Scientist: The target is an antibiotic biosynthesis monooxygenase from Micrococcales, possibly just one domain of it. Where does our nanobody sit?

Colleague: On a mostly helical surface and the loop and strand beside it. These structures and outcomes come from a prediction model, so real binding may differ.

Scientist: The target sequence is: MTTNKCRVIAIFTPKPELFSEVKDLLTVITPEVYKEPGCELYQLHESVDGQLVFVETWTTREDWVFHGTQDPVARIQAGIAGKLETDVVVMEMYETDAL

The starting nanobody, numbered sequentially along its chain, is: QVQLQESGGGLVQAGGSLRLSCAASGGTDSIFIMAWFRQAPGKAREFAAGIALLGGITDYEDSVKGRFTISRDNAKNTMYLQMNSLKPEDTAVYYCAAVLLGAGRGLRERDEDDYWGKGTQVTVSS

The first mutant is Leu54Ala/Ile57Leu/Thr58Ser/Gly106Tyr. In CDR2, Leu54 rests on the target's Val73, Ile76, Gln77 and Val88, Ile57 covers Trp64 and Val65, and Thr58 makes a backbone hydrogen bond with Arg61. CDR3's Gly106 grazes Thr69. What is the expected outcome?

Colleague: Probably greatly diminished binding, with no reliable pose. Alanine may leave a hydrophobic patch uncovered, though any of the mutations could be responsible.

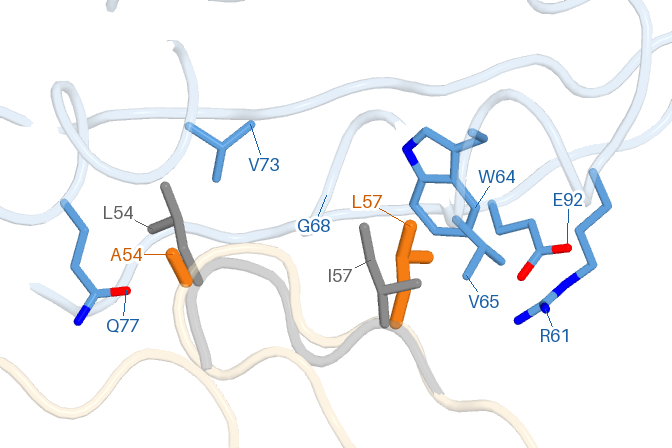
Leu54Ala and Ile57Leu overlaid on the earlier pose near the target's Trp64, Val65 and Val73, with old side chains gray, new ones orange and target residues blue. These views use one predicted model apiece and draw its polar contacts as dashes; the text goes by what most predictions agree on, which may be fewer bonds.

Scientist: CDR1's Phe32 lies against the target's Thr69, Val73 and Ala74, while CDR2's Gly55 brushes Val90. Is Phe32Leu/Gly55Leu a help, a hindrance or neither?

Colleague: Neither, by prediction, so the parent sequence stays. Leu32 keeps Thr69 and Ala74 but loses Val73, which Leu55 covers along with Val90. Loss and gain may cancel.

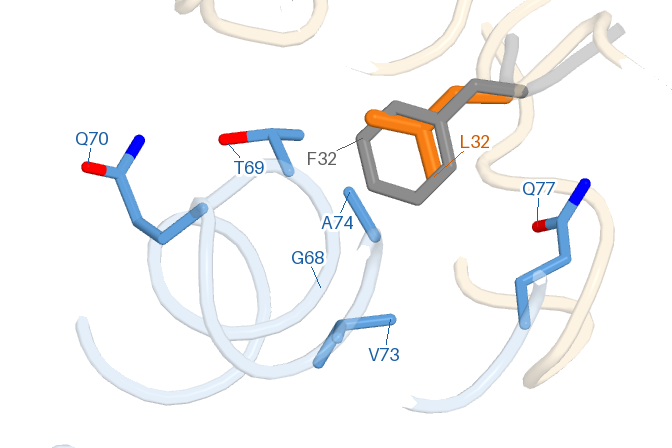
Phe32Leu beside the target's Thr69, Val73 and Ala74.

Scientist: CDR2's Ala52 hardly meets the target's Gly68, and Gly106 skims Thr69. Does Ala52Ser/Gly106Pro lose affinity?

Colleague: No, it gains predicted affinity and becomes the parent sequence. Both contacts stay marginal and don't explain it. Proline might stiffen CDR3, but neither mutation is isolated.

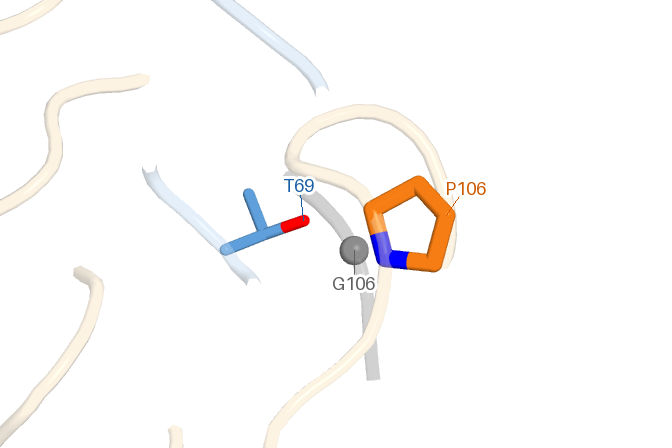
Gly106Pro beside the target's Thr69.

Scientist: Phe32Lys replaces the ring on the target's Thr69, Val73 and Ala74. Is it worse than the parent sequence?

Colleague: Yes, far worse in the model, with no dependable placement. A charge is probably costly against this largely nonpolar patch.

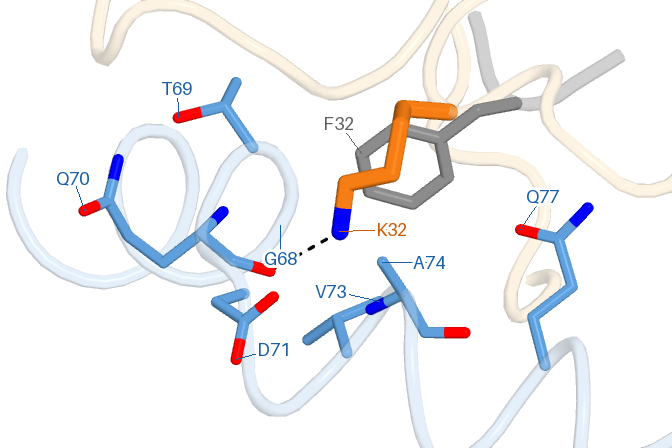
Phe32Lys near the target's Thr69, Asp71 and Val73.

Scientist: What outcome is expected from Phe32Ala, at that same patch?

Colleague: Probably much weaker binding, without a settled pose. A methyl group seems too short to cover the surface.

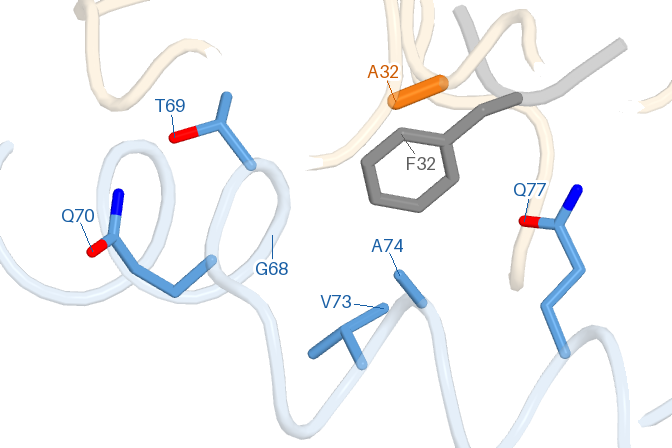
Phe32Ala near the target's Thr69, Val73 and Ala74.

Scientist: Phe32Ala/Glu112Asp also changes a CDR3 residue with no lasting target contact. Your verdict?

Colleague: A large predicted hindrance, again with no trustworthy pose. Asp112 doesn't appear to make up for the missing ring.

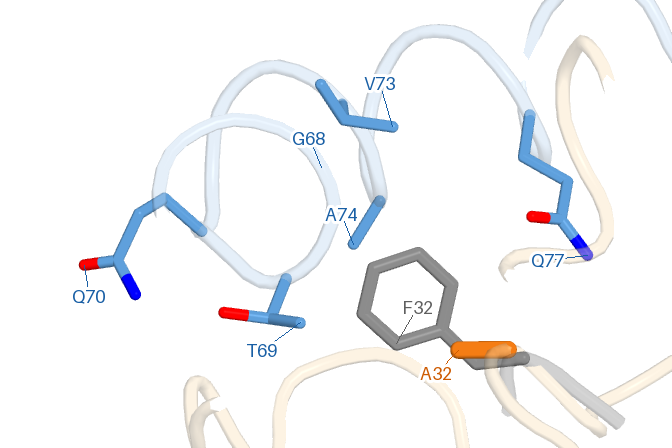
Phe32Ala by the target's Thr69, Gln70 and Val73.

Scientist: Phe32Tyr/Ile33Thr/Ser52Ala/Pro106Thr alters two CDR1 residues resting on the target's Thr69, plus the light contacts with Gly68 and Thr69. Does it lose affinity?

Colleague: Yes, predicted affinity falls sharply, and the pose is uncertain. It adds hydroxyls to CDR1 and undoes the earlier successful pair, so the cause is unclear.

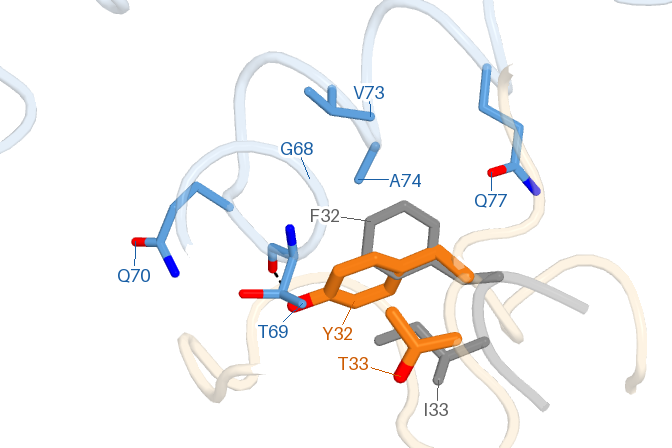
Phe32Tyr and Ile33Thr near the target's Thr69, Val73 and Ala74.

Scientist: Leu54Val shortens the side chain on the target's Val73, Ile76, Gln77 and Val88. Is it worse than the parent sequence?

Colleague: Yes, it is predicted to be far worse, with no credible pose. Valine is hydrophobic too, but probably lacks the reach.

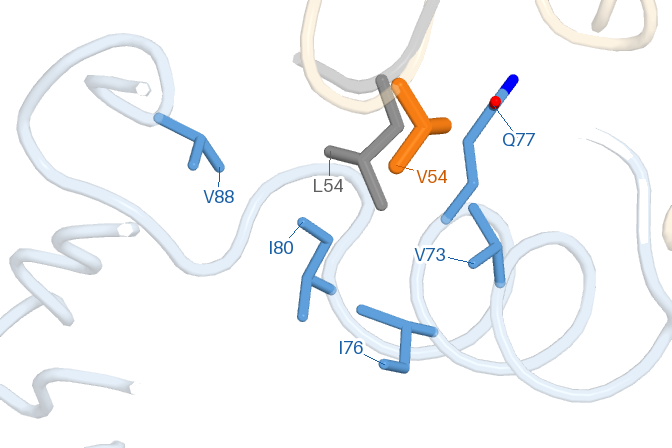
Leu54Val overlaid on the earlier pose near the target's Val73, Ile76 and Val88.

Scientist: What is expected of Gly55Leu alone, where glycine only brushes the target's Val90?

Colleague: Probably improved binding, and we carry it forward. Leu55 covers Val73 and Val90, apparently outweighing the contacts that Leu54 loses with Val73 and the binder's Leu101 with Ala78.

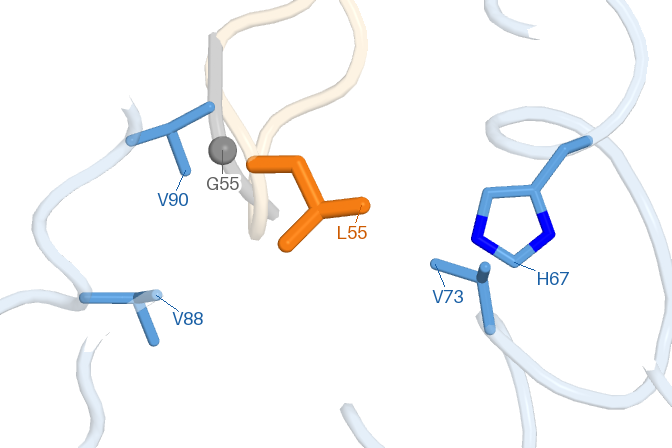
Gly55Leu beside the target's Val73 and Val90.

Scientist: Next is Phe32Leu/Leu54Ile/Thr58Ser/Arg105Gly. Phe32 holds its usual patch, Leu54 now meets the target's Ile76, Gln77, Ile80 and Val88, and Thr58 and CDR3's Arg105 make backbone hydrogen bonds with Arg61 and Thr69. Help or hindrance?

Colleague: A major hindrance in the model, which finds no convincing pose. Isoleucine branches early, like valine, and may fit poorly at 54, but it isn't isolated.

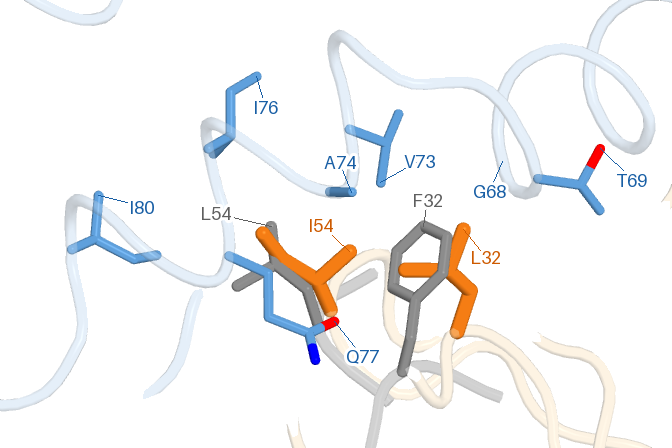
Phe32Leu and Leu54Ile near the target's Val73, Ile76 and Ile80.

Scientist: Ile31Asn/Phe32Gly/Thr58Val/Asp59Pro changes Phe32, the residues making backbone hydrogen bonds with the target's Gln77 and Arg61, and Asp59, which leans on Val65. Is affinity lost?

Colleague: Yes, heavily, by prediction, with no firm pose. Glycine leaves Phe32's patch bare, and proline could distort CDR2.

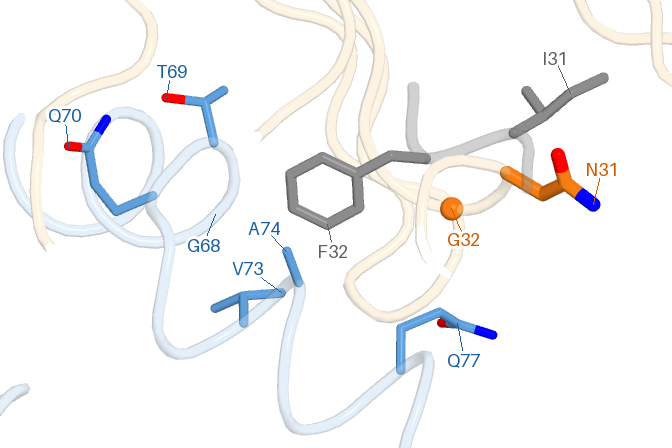
Phe32Gly and Ile31Asn near the target's Val73, Ala74 and Gln77.

Scientist: Phe32Ser/Pro106Ile changes both the ring and the proline skimming the target's Thr69. Worse than the parent sequence?

Colleague: Yes, far worse as modelled, with no reliable placement. Serine may be too small, like alanine, though losing proline could contribute.

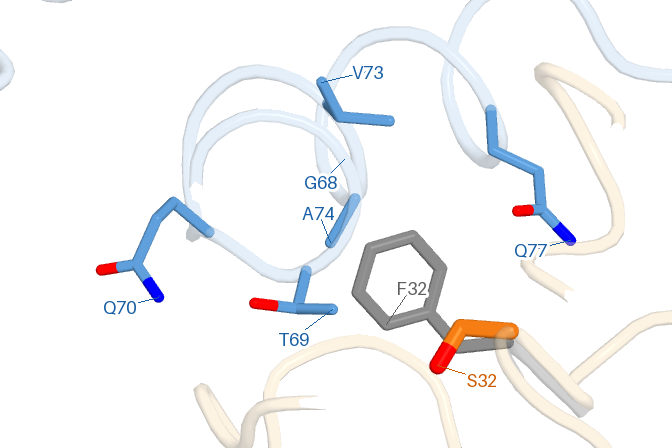
Phe32Ser near the target's Thr69, Val73 and Ala74.

Scientist: Ile33 rests on the target's Thr69. What is the expected outcome of Ile33His?

Colleague: Probably improved binding, making it the parent sequence. His33 still meets Thr69, while the binder's Asp59 leaves Val65. A polar ring may suit threonine, but the contacts don't explain the gain.

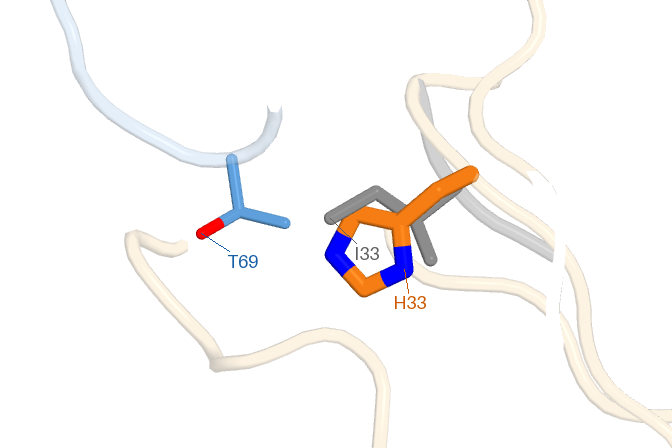
Ile33His beside the target's Thr69.

Scientist: In Asp29Ser/Phe32Gln/Leu100Ala/Glu112Asp, CDR1's Asp29 grazes the target's Gln77, Phe32 covers Thr69, Val73 and Ala74, and the CDR3 pair has no lasting contact. Your verdict?

Colleague: A predicted help, and all four carry forward. Gln32 keeps Thr69 and Ala74 and hydrogen-bonds to the backbone of the target's Gly68 and Gln70. The binder's Gly104 gains a backbone hydrogen bond with Gln70, while the other mutations add no contacts. Glutamine plausibly offers length and hydrogen bonding without charge, but it can't take sole credit.

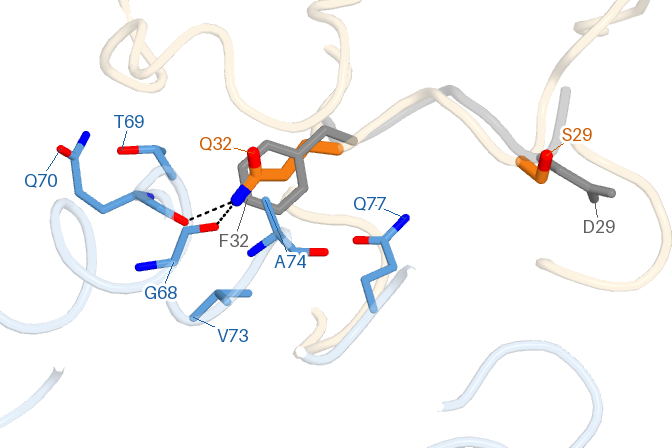
Phe32Gln and Asp29Ser near the target's Gly68, Gln70 and Gln77.

Scientist: CDR3's Leu107 spans the target's Val65 and Thr69. Does Leu107Val lose affinity?

Colleague: Yes, the predicted loss is large. Val107 keeps only Thr69, presumably being too short for Val65, although the binder's Pro106 picks up the target's Phe66.

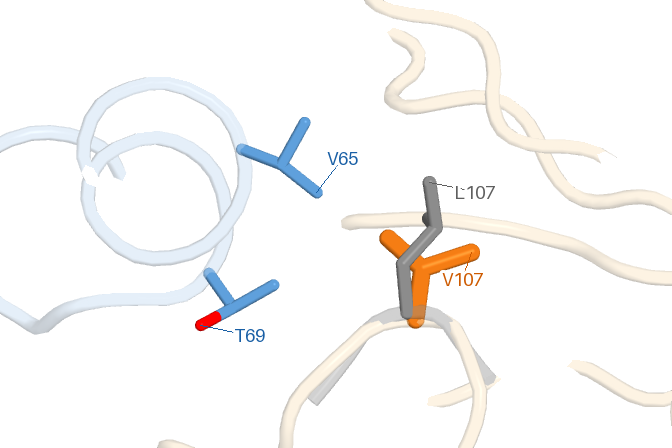
Leu107Val beside the target's Val65 and Thr69.

Scientist: Leu101Trp/Leu107Arg changes that leucine and another in CDR3, which lies on the target's Ala74 and Gln77. Worse than the parent sequence?

Colleague: Yes, far worse by prediction. Trp101 spreads onto Gly68, Thr69 and Val73, but Arg107 scarcely reaches Val65. The binder's Gln32 loses Gln70 and Ala74, and His33 loses Thr69. Despite new backbone hydrogen bonds from Ser29 and Asn74, its framework Asp73 nears the target's like-charged Asp87. Tryptophan may crowd CDR1, and arginine may suit the nonpolar spot poorly.

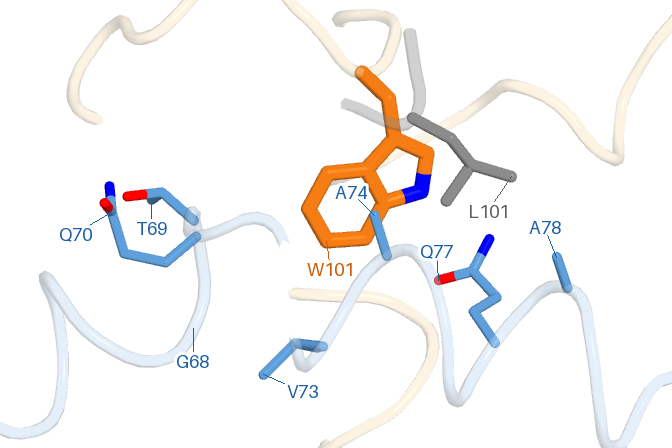
Leu101Trp near the target's Thr69, Val73, Ala74 and Gln77.

Scientist: Leu55 sits on the target's Val73 and Val90. What is expected of Leu55Met?

Colleague: Probably greatly diminished binding. Met55 keeps Val73 but trades Val90 for Trp64 and His67, suggesting that leucine's compact, branched shape fits better.

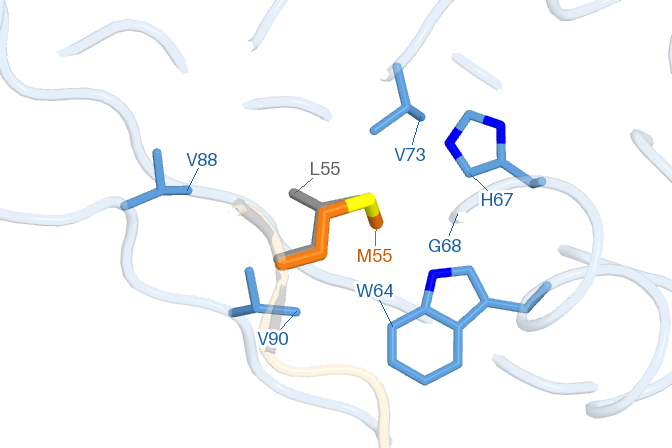
Leu55Met among the target's Trp64, His67, Val73 and Val90.

Scientist: Ile57Phe/Leu101Phe changes the residues on the target's Trp64 and Val65, and on Ala74 and Gln77. Help or hindrance?

Colleague: A large predicted hindrance. Both rings keep those partners, and Phe101 adds Thr69 and Val73, but the pose moves. The binder's Ser29 and Leu55 gain contacts, while Gln32 loses Ala74 and its hydrogen bonds to Gly68 and Gln70. The added bulk may displace it.

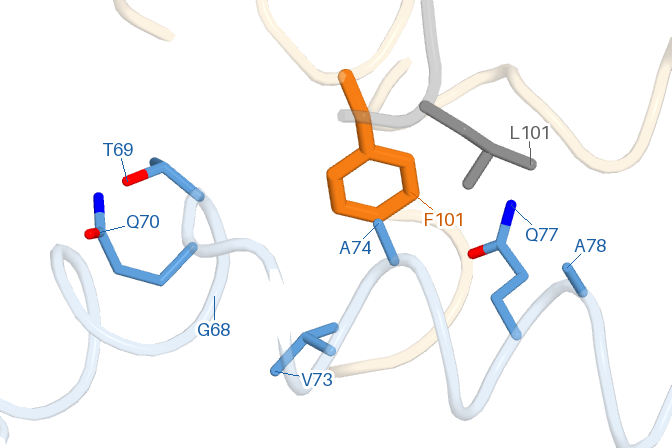
Leu101Phe near the target's Thr69, Val73, Ala74 and Gln77.

Scientist: Which design is best overall?

Colleague: The one carrying Asp29Ser/Phe32Gln/Ile33His/Ala52Ser/Gly55Leu/Leu100Ala/Gly106Pro/Glu112Asp, predicted to bind far better than the start, with a confidently modelled interface: QVQLQESGGGLVQAGGSLRLSCAASGGTSSIQHMAWFRQAPGKAREFAAGISLLLGITDYEDSVKGRFTISRDNAKNTMYLQMNSLKPEDTAVYYCAAVALGAGRPLRERDDDDYWGKGTQVTVSS

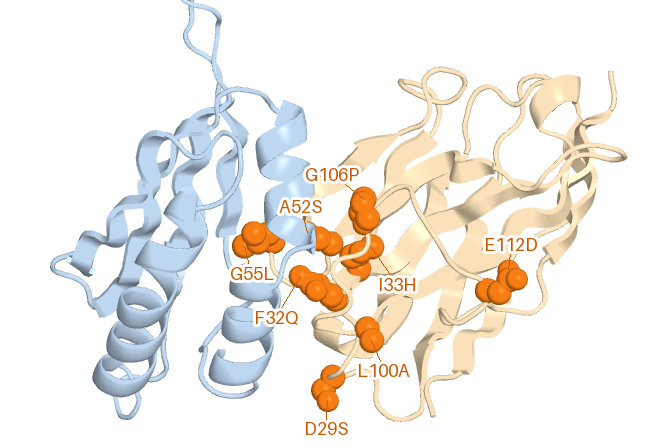
The final complex, with the target pale blue, the binder pale orange and side chains that differ from the start as orange spheres.

Scientist: So what does this target want?

Colleague: The predictions favor well-fitted aliphatic side chains: Leu54 on the target's Val73, Ile76, Gln77 and Val88, Leu55 on Val73 and Val90, Ile57 on Trp64 and Val65, Leu101 on Ala74 and Gln77, and Leu107 on Val65 and Thr69.

At binder position 32 they favor a sizeable uncharged residue, with glutamine in the best design reaching the target's backbone, and histidine beside it at 33. Ser52 and Pro106 help as a pair, and the binder's Ile31, Thr58 and Gly104 supply backbone hydrogen bonds.

They disfavor lysine or tiny residues at 32, shortening at 54 or 107, and methionine at 55. Mutants with an aromatic at 101 also fare poorly, touching more of the target there while disrupting Gln32's hydrogen bonding.